Mutations in a minibinder designed against an LptE family protein

The starting design was an 85-residue minibinder, rich in lysine and arginine, that lay with its second helix along a largely charged face of an LptE family protein from the PVC group of bacteria. All structures and binding effects described here came from computer prediction, not from experiments.

Target sequence: MRRYGMRVVMCAILWPLLSGCVGYRLGTTLPPGIRSLYVPAFVNRTGEPQVEVAATRAAIQEFQQDGTLRIVSEEAADGRLDVELLEFRLEPLRYDADNSRTTSEYRLIIIARVDFYRCGTGEMLTSRSVRGEAAFSPSGDLSLGKLEALPDAAEDLAHHIVKTVVEYW

Starting binder sequence: DKLIILILLIHIIIHKRRIKRAIKRSKKNLKKTTRRIKKKKVSRESKRKTLRSKIDRNLRRQKIPVSPHIRHIIIDIILIKLMLD

Along that helix, binder Lys49, Lys54, Asp56, Arg57, Arg60 and Arg61 formed salt bridges with the target, while Ser46 and Ser53 made hydrogen bonds. The preceding loop placed binder Lys40 by target Asp152 and Val42 against target Glu105, Ala135 and Phe136. In the first helix, binder Ile10 and Ile14 rested on target Leu14 and Leu18. Each mutant was compared with the parent sequence, meaning the best design up to that point.

The first mutant combined p.Lys41Ala, p.Ser46Asp and p.Arg57Phe, and its predicted effect was strongly negative. No reliable complex emerged. Binder Lys41, in the loop, had only grazed the target, but Ser46 had hydrogen-bonded to target Glu105 and Arg57 had paired with Glu62 and Glu155. Aspartate could repel Glu105, and phenylalanine cannot form salt bridges, although no single mutation could be blamed.

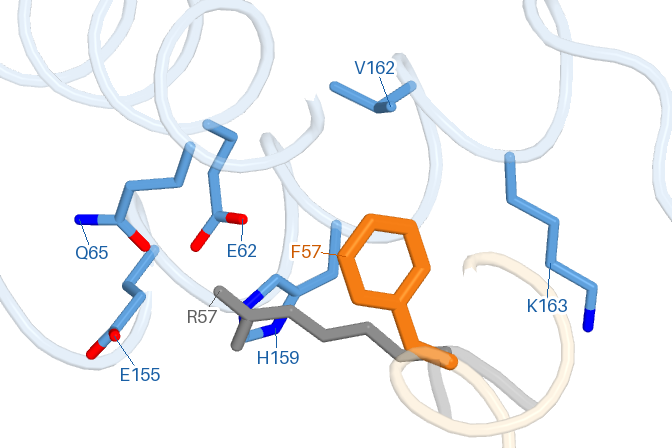
Binder p.Arg57Phe near target Glu62, Glu155 and His159, with the old side chain in gray, the new one in orange and target residues in blue. Only one of the repeated predictions is pictured each time, with dashes for its possible hydrogen bonds; the text counts only contacts that most of the models share.

With p.Lys49Arg, in the second helix, predicted affinity increased, and this mutant became the parent sequence. Arginine kept the salt bridge to target Glu133 but now packed against Arg107 instead of Glu133, despite the nearby positive charges of target Arg107 and Arg131. Its flat guanidinium group can stack on another arginine, which may explain the gain.

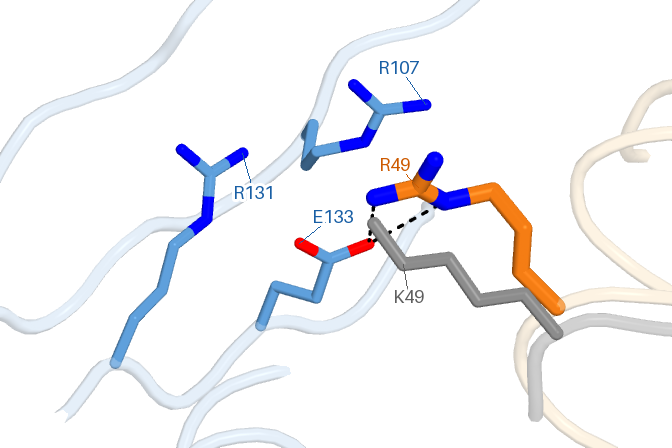
Binder p.Lys49Arg beside target Arg107, Arg131 and Glu133.

The mutation p.Asn29Gln left predicted affinity essentially unchanged and was not kept. Neither amide made a lasting contact with the target from this position in the first helix, so the extra length apparently had nothing to reach.

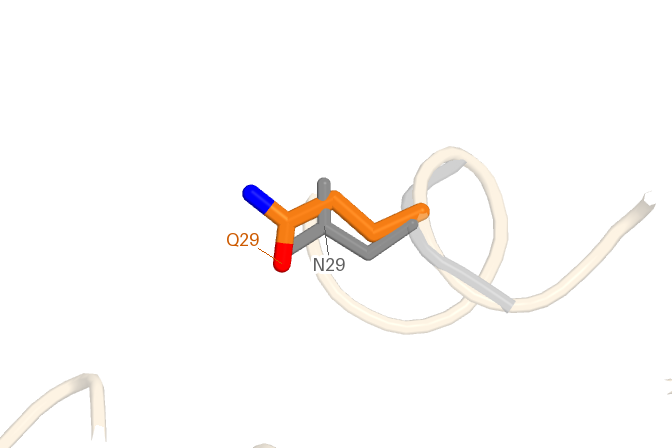
Binder p.Asn29Gln, with the old binder laid onto the new pose and no target residue close enough to draw.

A mutant carrying p.Arg57Lys and p.Arg60Phe scored above the parent sequence in the prediction and replaced it. Binder Lys57 retained the salt bridge to target Glu155 and the packing on His159, but let go of Glu62. Arg60 had paired with target Glu167 while lying close to the like charge of Lys163, whereas Phe60 lay against His159, Lys163 and Val166. Binder Asp56 stopped packing on His159. Nonpolar contact and relief of repulsion may have outweighed the lost salt bridges, but the mutations were not tested separately.

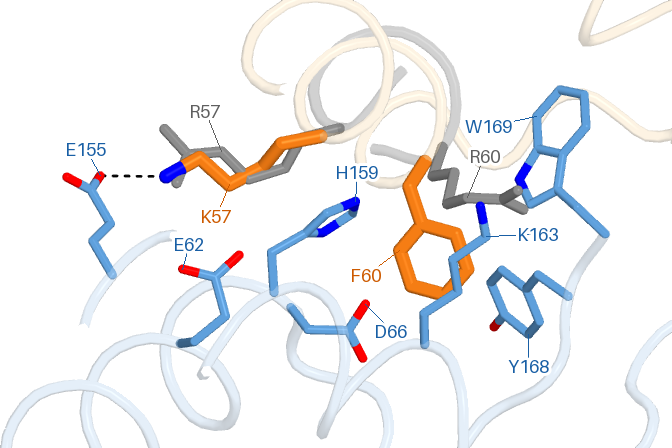
Binder p.Arg57Lys and p.Arg60Phe near target Glu62, Glu155, His159 and Lys163.

Combining p.Arg49Lys, p.Ser53Tyr and p.Phe60Arg lowered predicted affinity sharply. The binder had no dependable placement. Lys49 and Arg60 had both been present in the starting design, so suspicion fell mainly on Tyr53, which put a bulky ring where a small serine had hydrogen-bonded to target Asp156. Undoing the packing of Arg49 and Phe60 may also have contributed.

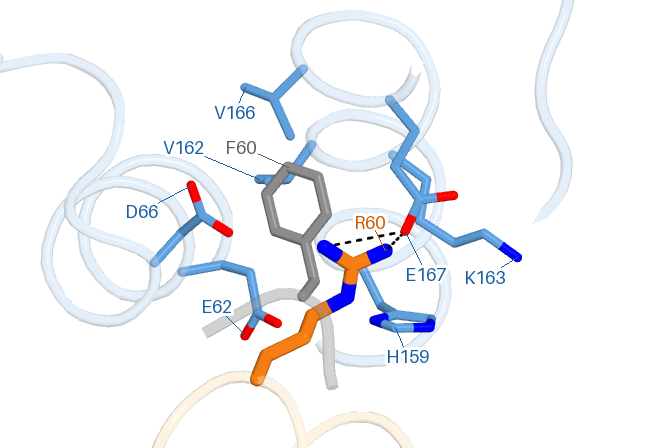
Binder p.Phe60Arg near target Glu62, His159, Lys163 and Glu167.

For p.Val66Thr the predicted effect was neutral, and the parent sequence stood. Binder Val66, in the loop after the second helix, had no persistent target contact, and the similarly shaped threonine only brushed target Tyr24.

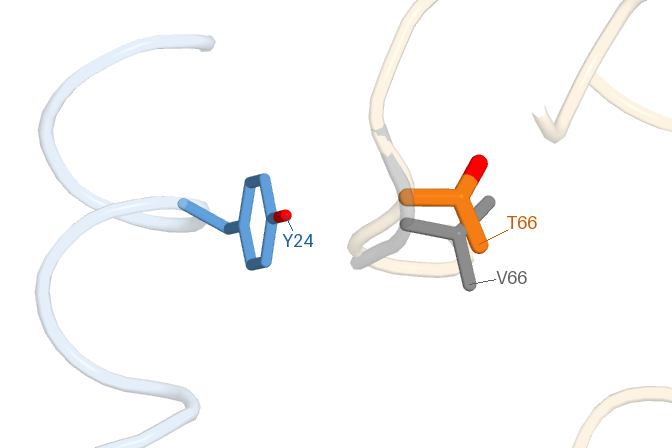
Binder p.Val66Thr beside target Tyr24, with the old binder laid onto the new pose.

The mutant with p.Lys57Leu, p.Leu59Glu and p.Arg61Asn scored far below the parent sequence in the prediction. Its position on the target was unresolved. Binder Lys57 had paired with target Glu155, and Arg61 had paired with Glu62 and hydrogen-bonded to Gln65, while Leu59 had no stable contact. Removing positive charges and adding a negative one plausibly made the second helix a poor match for this acidic patch.

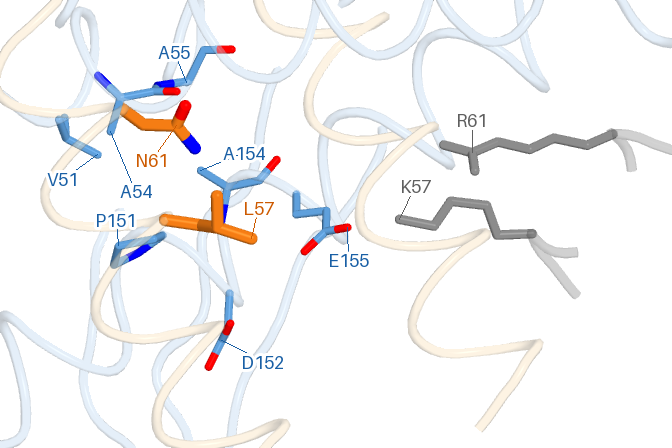
Binder p.Lys57Leu and p.Arg61Asn, with the mutant laid onto the earlier pose, near target Val51, Asp152 and Glu155.

Predicted affinity fell steeply with p.Pro68Phe, in the third helix. No convincing complex formed, although binder Pro68 had made no regular contact with the target. The contacts did not explain this result. Proline may have been shaping the backbone where the loop entered the helix.

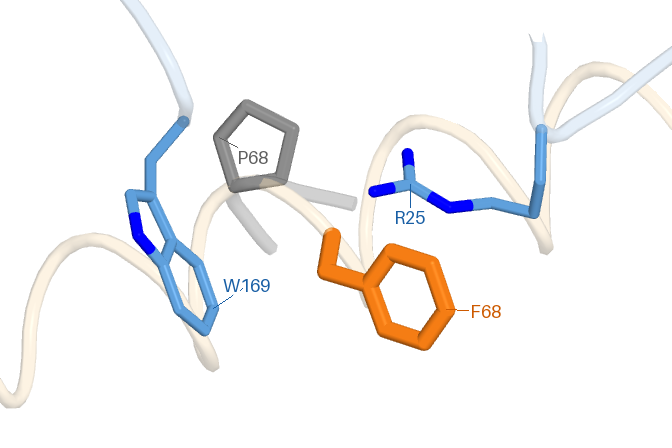
Binder p.Pro68Phe, with the mutant laid onto the earlier pose, near target Arg25 and Trp169.

The loop mutation p.Pro65Lys made no appreciable difference to predicted affinity and was set aside. Proline had rested on target Arg25, whereas lysine rested on Leu26. The binder shifted, and its Arg49 picked up packing against target Glu133, without a net benefit.

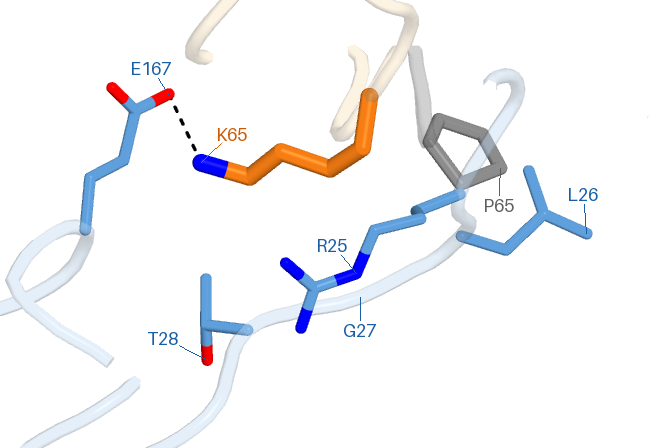
Binder p.Pro65Lys near target Arg25, Leu26 and Thr28.

Together, p.Lys40Tyr, p.Lys41Leu and p.Phe60Tyr had a strongly negative predicted effect. The binder could not be placed with confidence. Tyr40 could not replace the salt bridge to target Asp152, and Leu41 removed a charge that had only skimmed target Ser137. Tyr60 added a hydroxyl to a ring that had packed against target His159, Lys163 and Val166. Any of these could have mattered.

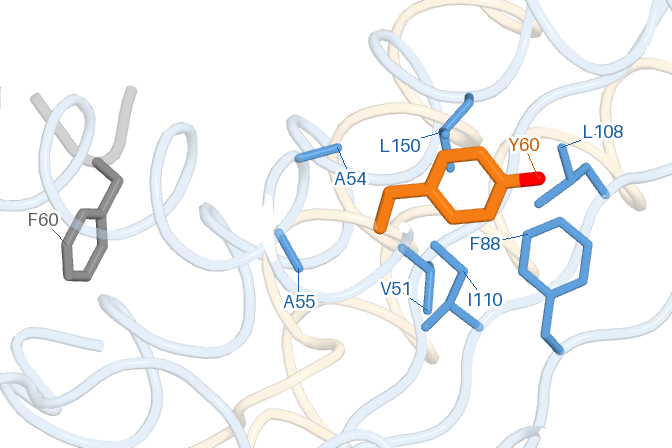
Binder p.Phe60Tyr, with the mutant laid onto the earlier pose, near target Phe88, Leu108 and Ile110.

Predicted affinity also decreased greatly for the combination of p.Lys40Ala, p.Ser53Ile and p.Lys63Glu. No trustworthy pose remained. Alanine could not pair with target Asp152, nor could isoleucine hydrogen-bond to Asp156. Binder Lys63, just past the second helix, had formed a salt bridge with target Asp66 and a hydrogen bond with Thr68, so reversing its charge probably introduced repulsion. Their individual shares were unknown.

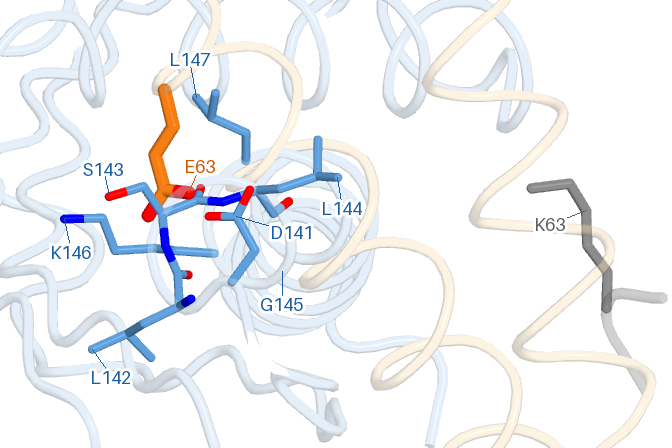
Binder p.Lys63Glu, with the mutant laid onto the earlier pose, near target Asp141, Leu142 and Lys146.

On its own, p.Lys41Leu scored far below the parent sequence in the prediction. It too lacked a well-defined complex, which the faint contact of binder Lys41 with target Ser137 did not explain. The loop may need a charged, solvent-friendly residue here. This mutation could have accounted for the earlier result with Tyr40 and Tyr60, and it cast suspicion on Ala41 in the first mutant.

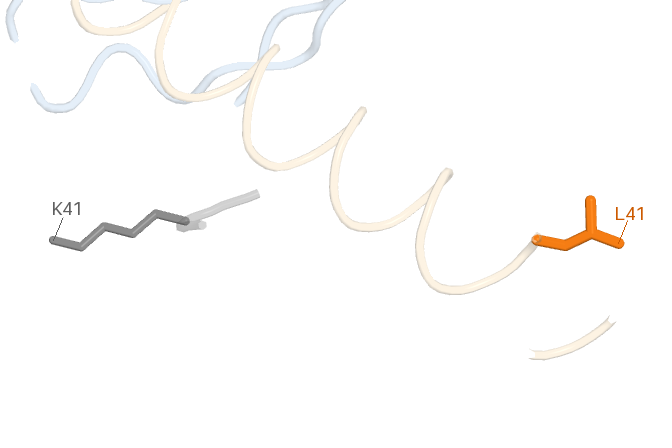
Binder p.Lys41Leu, with the mutant laid onto the earlier pose and no target residue close enough to draw.

For p.Lys57Arg, p.Phe60Arg and p.Pro65Lys together, the predicted effect was positive, and the mutant became the parent sequence. The binder shifted, and Arg57 again paired with target Glu62 as well as Glu155. Arg60 kept the ring's packing against target Lys163 and Val166, added Val162, hydrogen-bonded to His159 and paired with Glu62 and Asp66 rather than its original partner, Glu167. Lys65 still packed on target Arg25, but also made a backbone-to-backbone hydrogen bond with it and a hydrogen bond to the backbone of Thr28. Binder Arg49, Asp56 and Val66 gained packing against target Glu133, His159 and Tyr24, respectively.

This mutant differed from the earlier p.Lys49Arg design only at position 65. Replacing proline therefore seemed to help alongside Arg57 and Arg60, although it had been neutral alongside Lys57 and Phe60. A freer loop may have let the arginines settle into a better arrangement.

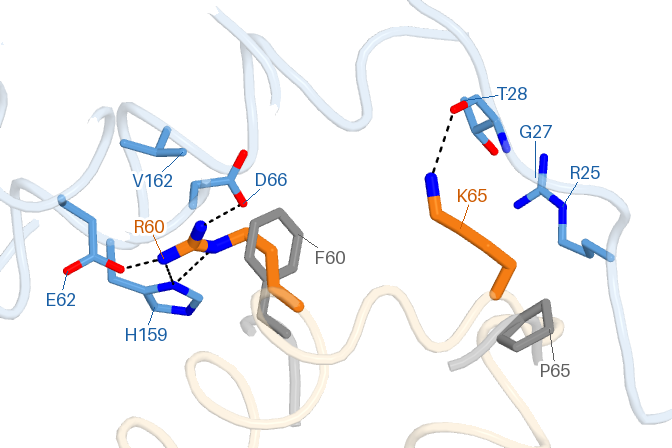
Binder p.Phe60Arg and p.Pro65Lys near target Arg25, Thr28, Glu62, Asp66 and His159.

Predicted affinity held about level with p.Lys65Thr, which was not adopted. The pose moved, threonine kept none of the lysine's contacts with target Arg25 and Thr28, and binder Val66 no longer packed on Tyr24. Those contacts thus appeared dispensable, suggesting that the absence of proline mattered more than the lysine itself.

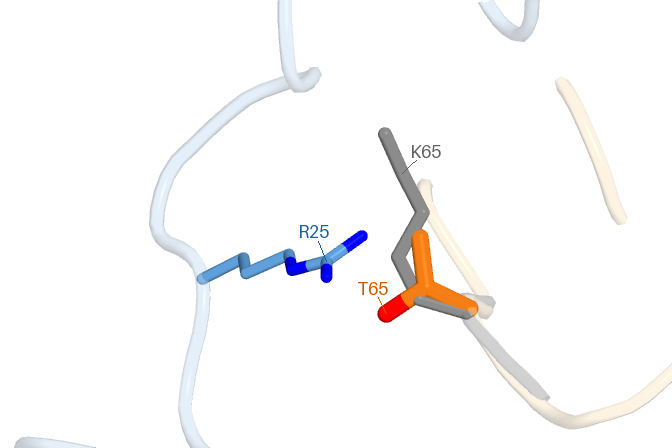
Binder p.Lys65Thr beside target Arg25, with the old binder laid onto the new pose.

The pair p.Ile19Arg and p.Val66Leu brought a large decrease in predicted affinity. The modelled complex was too uncertain to interpret. Binder Ile19, in the first helix, had no consistent target contact, while Val66 had rested against target Tyr24. Leucine may have fitted that spot poorly, or arginine may have disturbed the binder's fold.

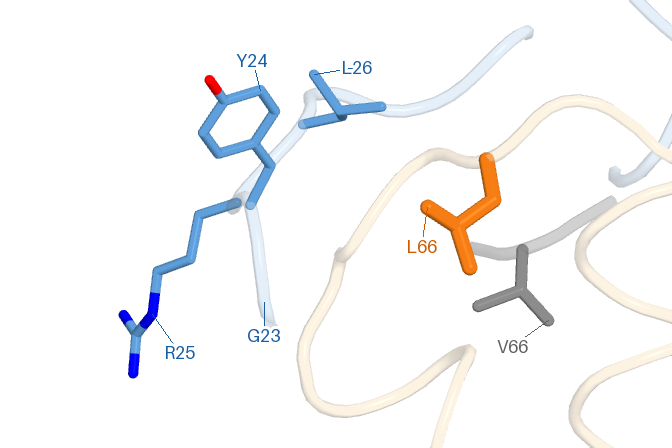
Binder p.Val66Leu near target Gly23, Tyr24, Arg25 and Leu26.

With p.Leu8Phe and p.Val66His, the predicted effect was negative. Binder Leu8, in the first helix, had packed against target Trp15 and Leu18, and phenylalanine did not maintain those contacts. His66 only grazed target Tyr24, and binder Lys65 lost its backbone hydrogen bond to Arg25. Either ring may have suited its site less well than the aliphatic side chain it replaced.

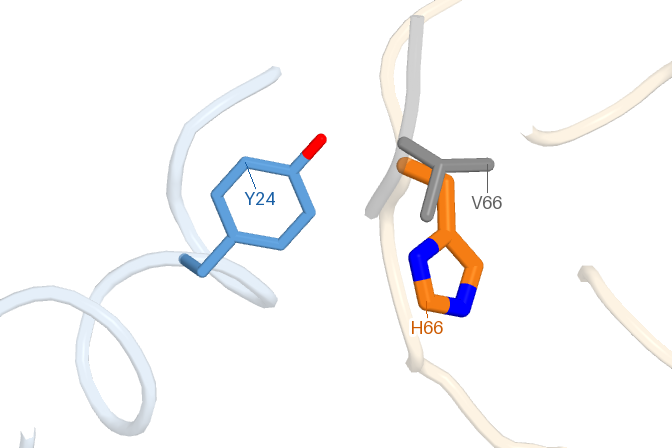
Binder p.Leu8Phe and p.Val66His are represented by a close-up of position 66 beside target Tyr24, with the old binder laid onto the new pose.

The best design overall was the mutant that restored Arg57 and Arg60 while introducing Lys65. It differed from the start only by p.Lys49Arg and p.Pro65Lys, yet it scored far above it in the prediction, with a confidently modelled interface.

Final binder sequence: DKLIILILLIHIIIHKRRIKRAIKRSKKNLKKTTRRIKKKKVSRESKRRTLRSKIDRNLRRQKIKVSPHIRHIIIDIILIKLMLD

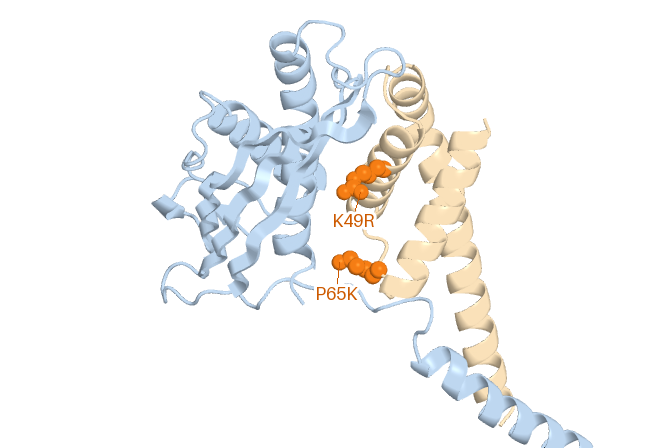
The whole final complex, with the target in pale blue, the binder in pale orange and the side chains that differ from the start as orange spheres.

Overall, the predictions favored a binder whose second helix met the target's acidic residues with long, positive side chains. These were Arg49 at target Glu133 and Arg107, Lys54 and Arg57 at Glu155, and Arg57, Arg60 and Arg61 around Glu62, flanked by Lys40 at Asp152 and Lys63 at Asp66. Phenylalanine was a workable alternative at binder position 60 when paired with Lys57. The favored designs kept small polar serines at 43, 46 and 53, Asp56 against target His159 and Lys163, and aliphatic residues at 8, 42 and 66 against target Trp15, Phe136 and Tyr24. With Arg57 and Arg60 present, position 65 did well as lysine or threonine.

The predictions disfavored leucine at binder position 41 and phenylalanine at 68, even though the original residues had little or no target contact. They also argued against removing or reversing positive charges facing the acidic patch, making position 46 acidic, or enlarging positions 8, 53 and 66, although that evidence came only from combined mutations.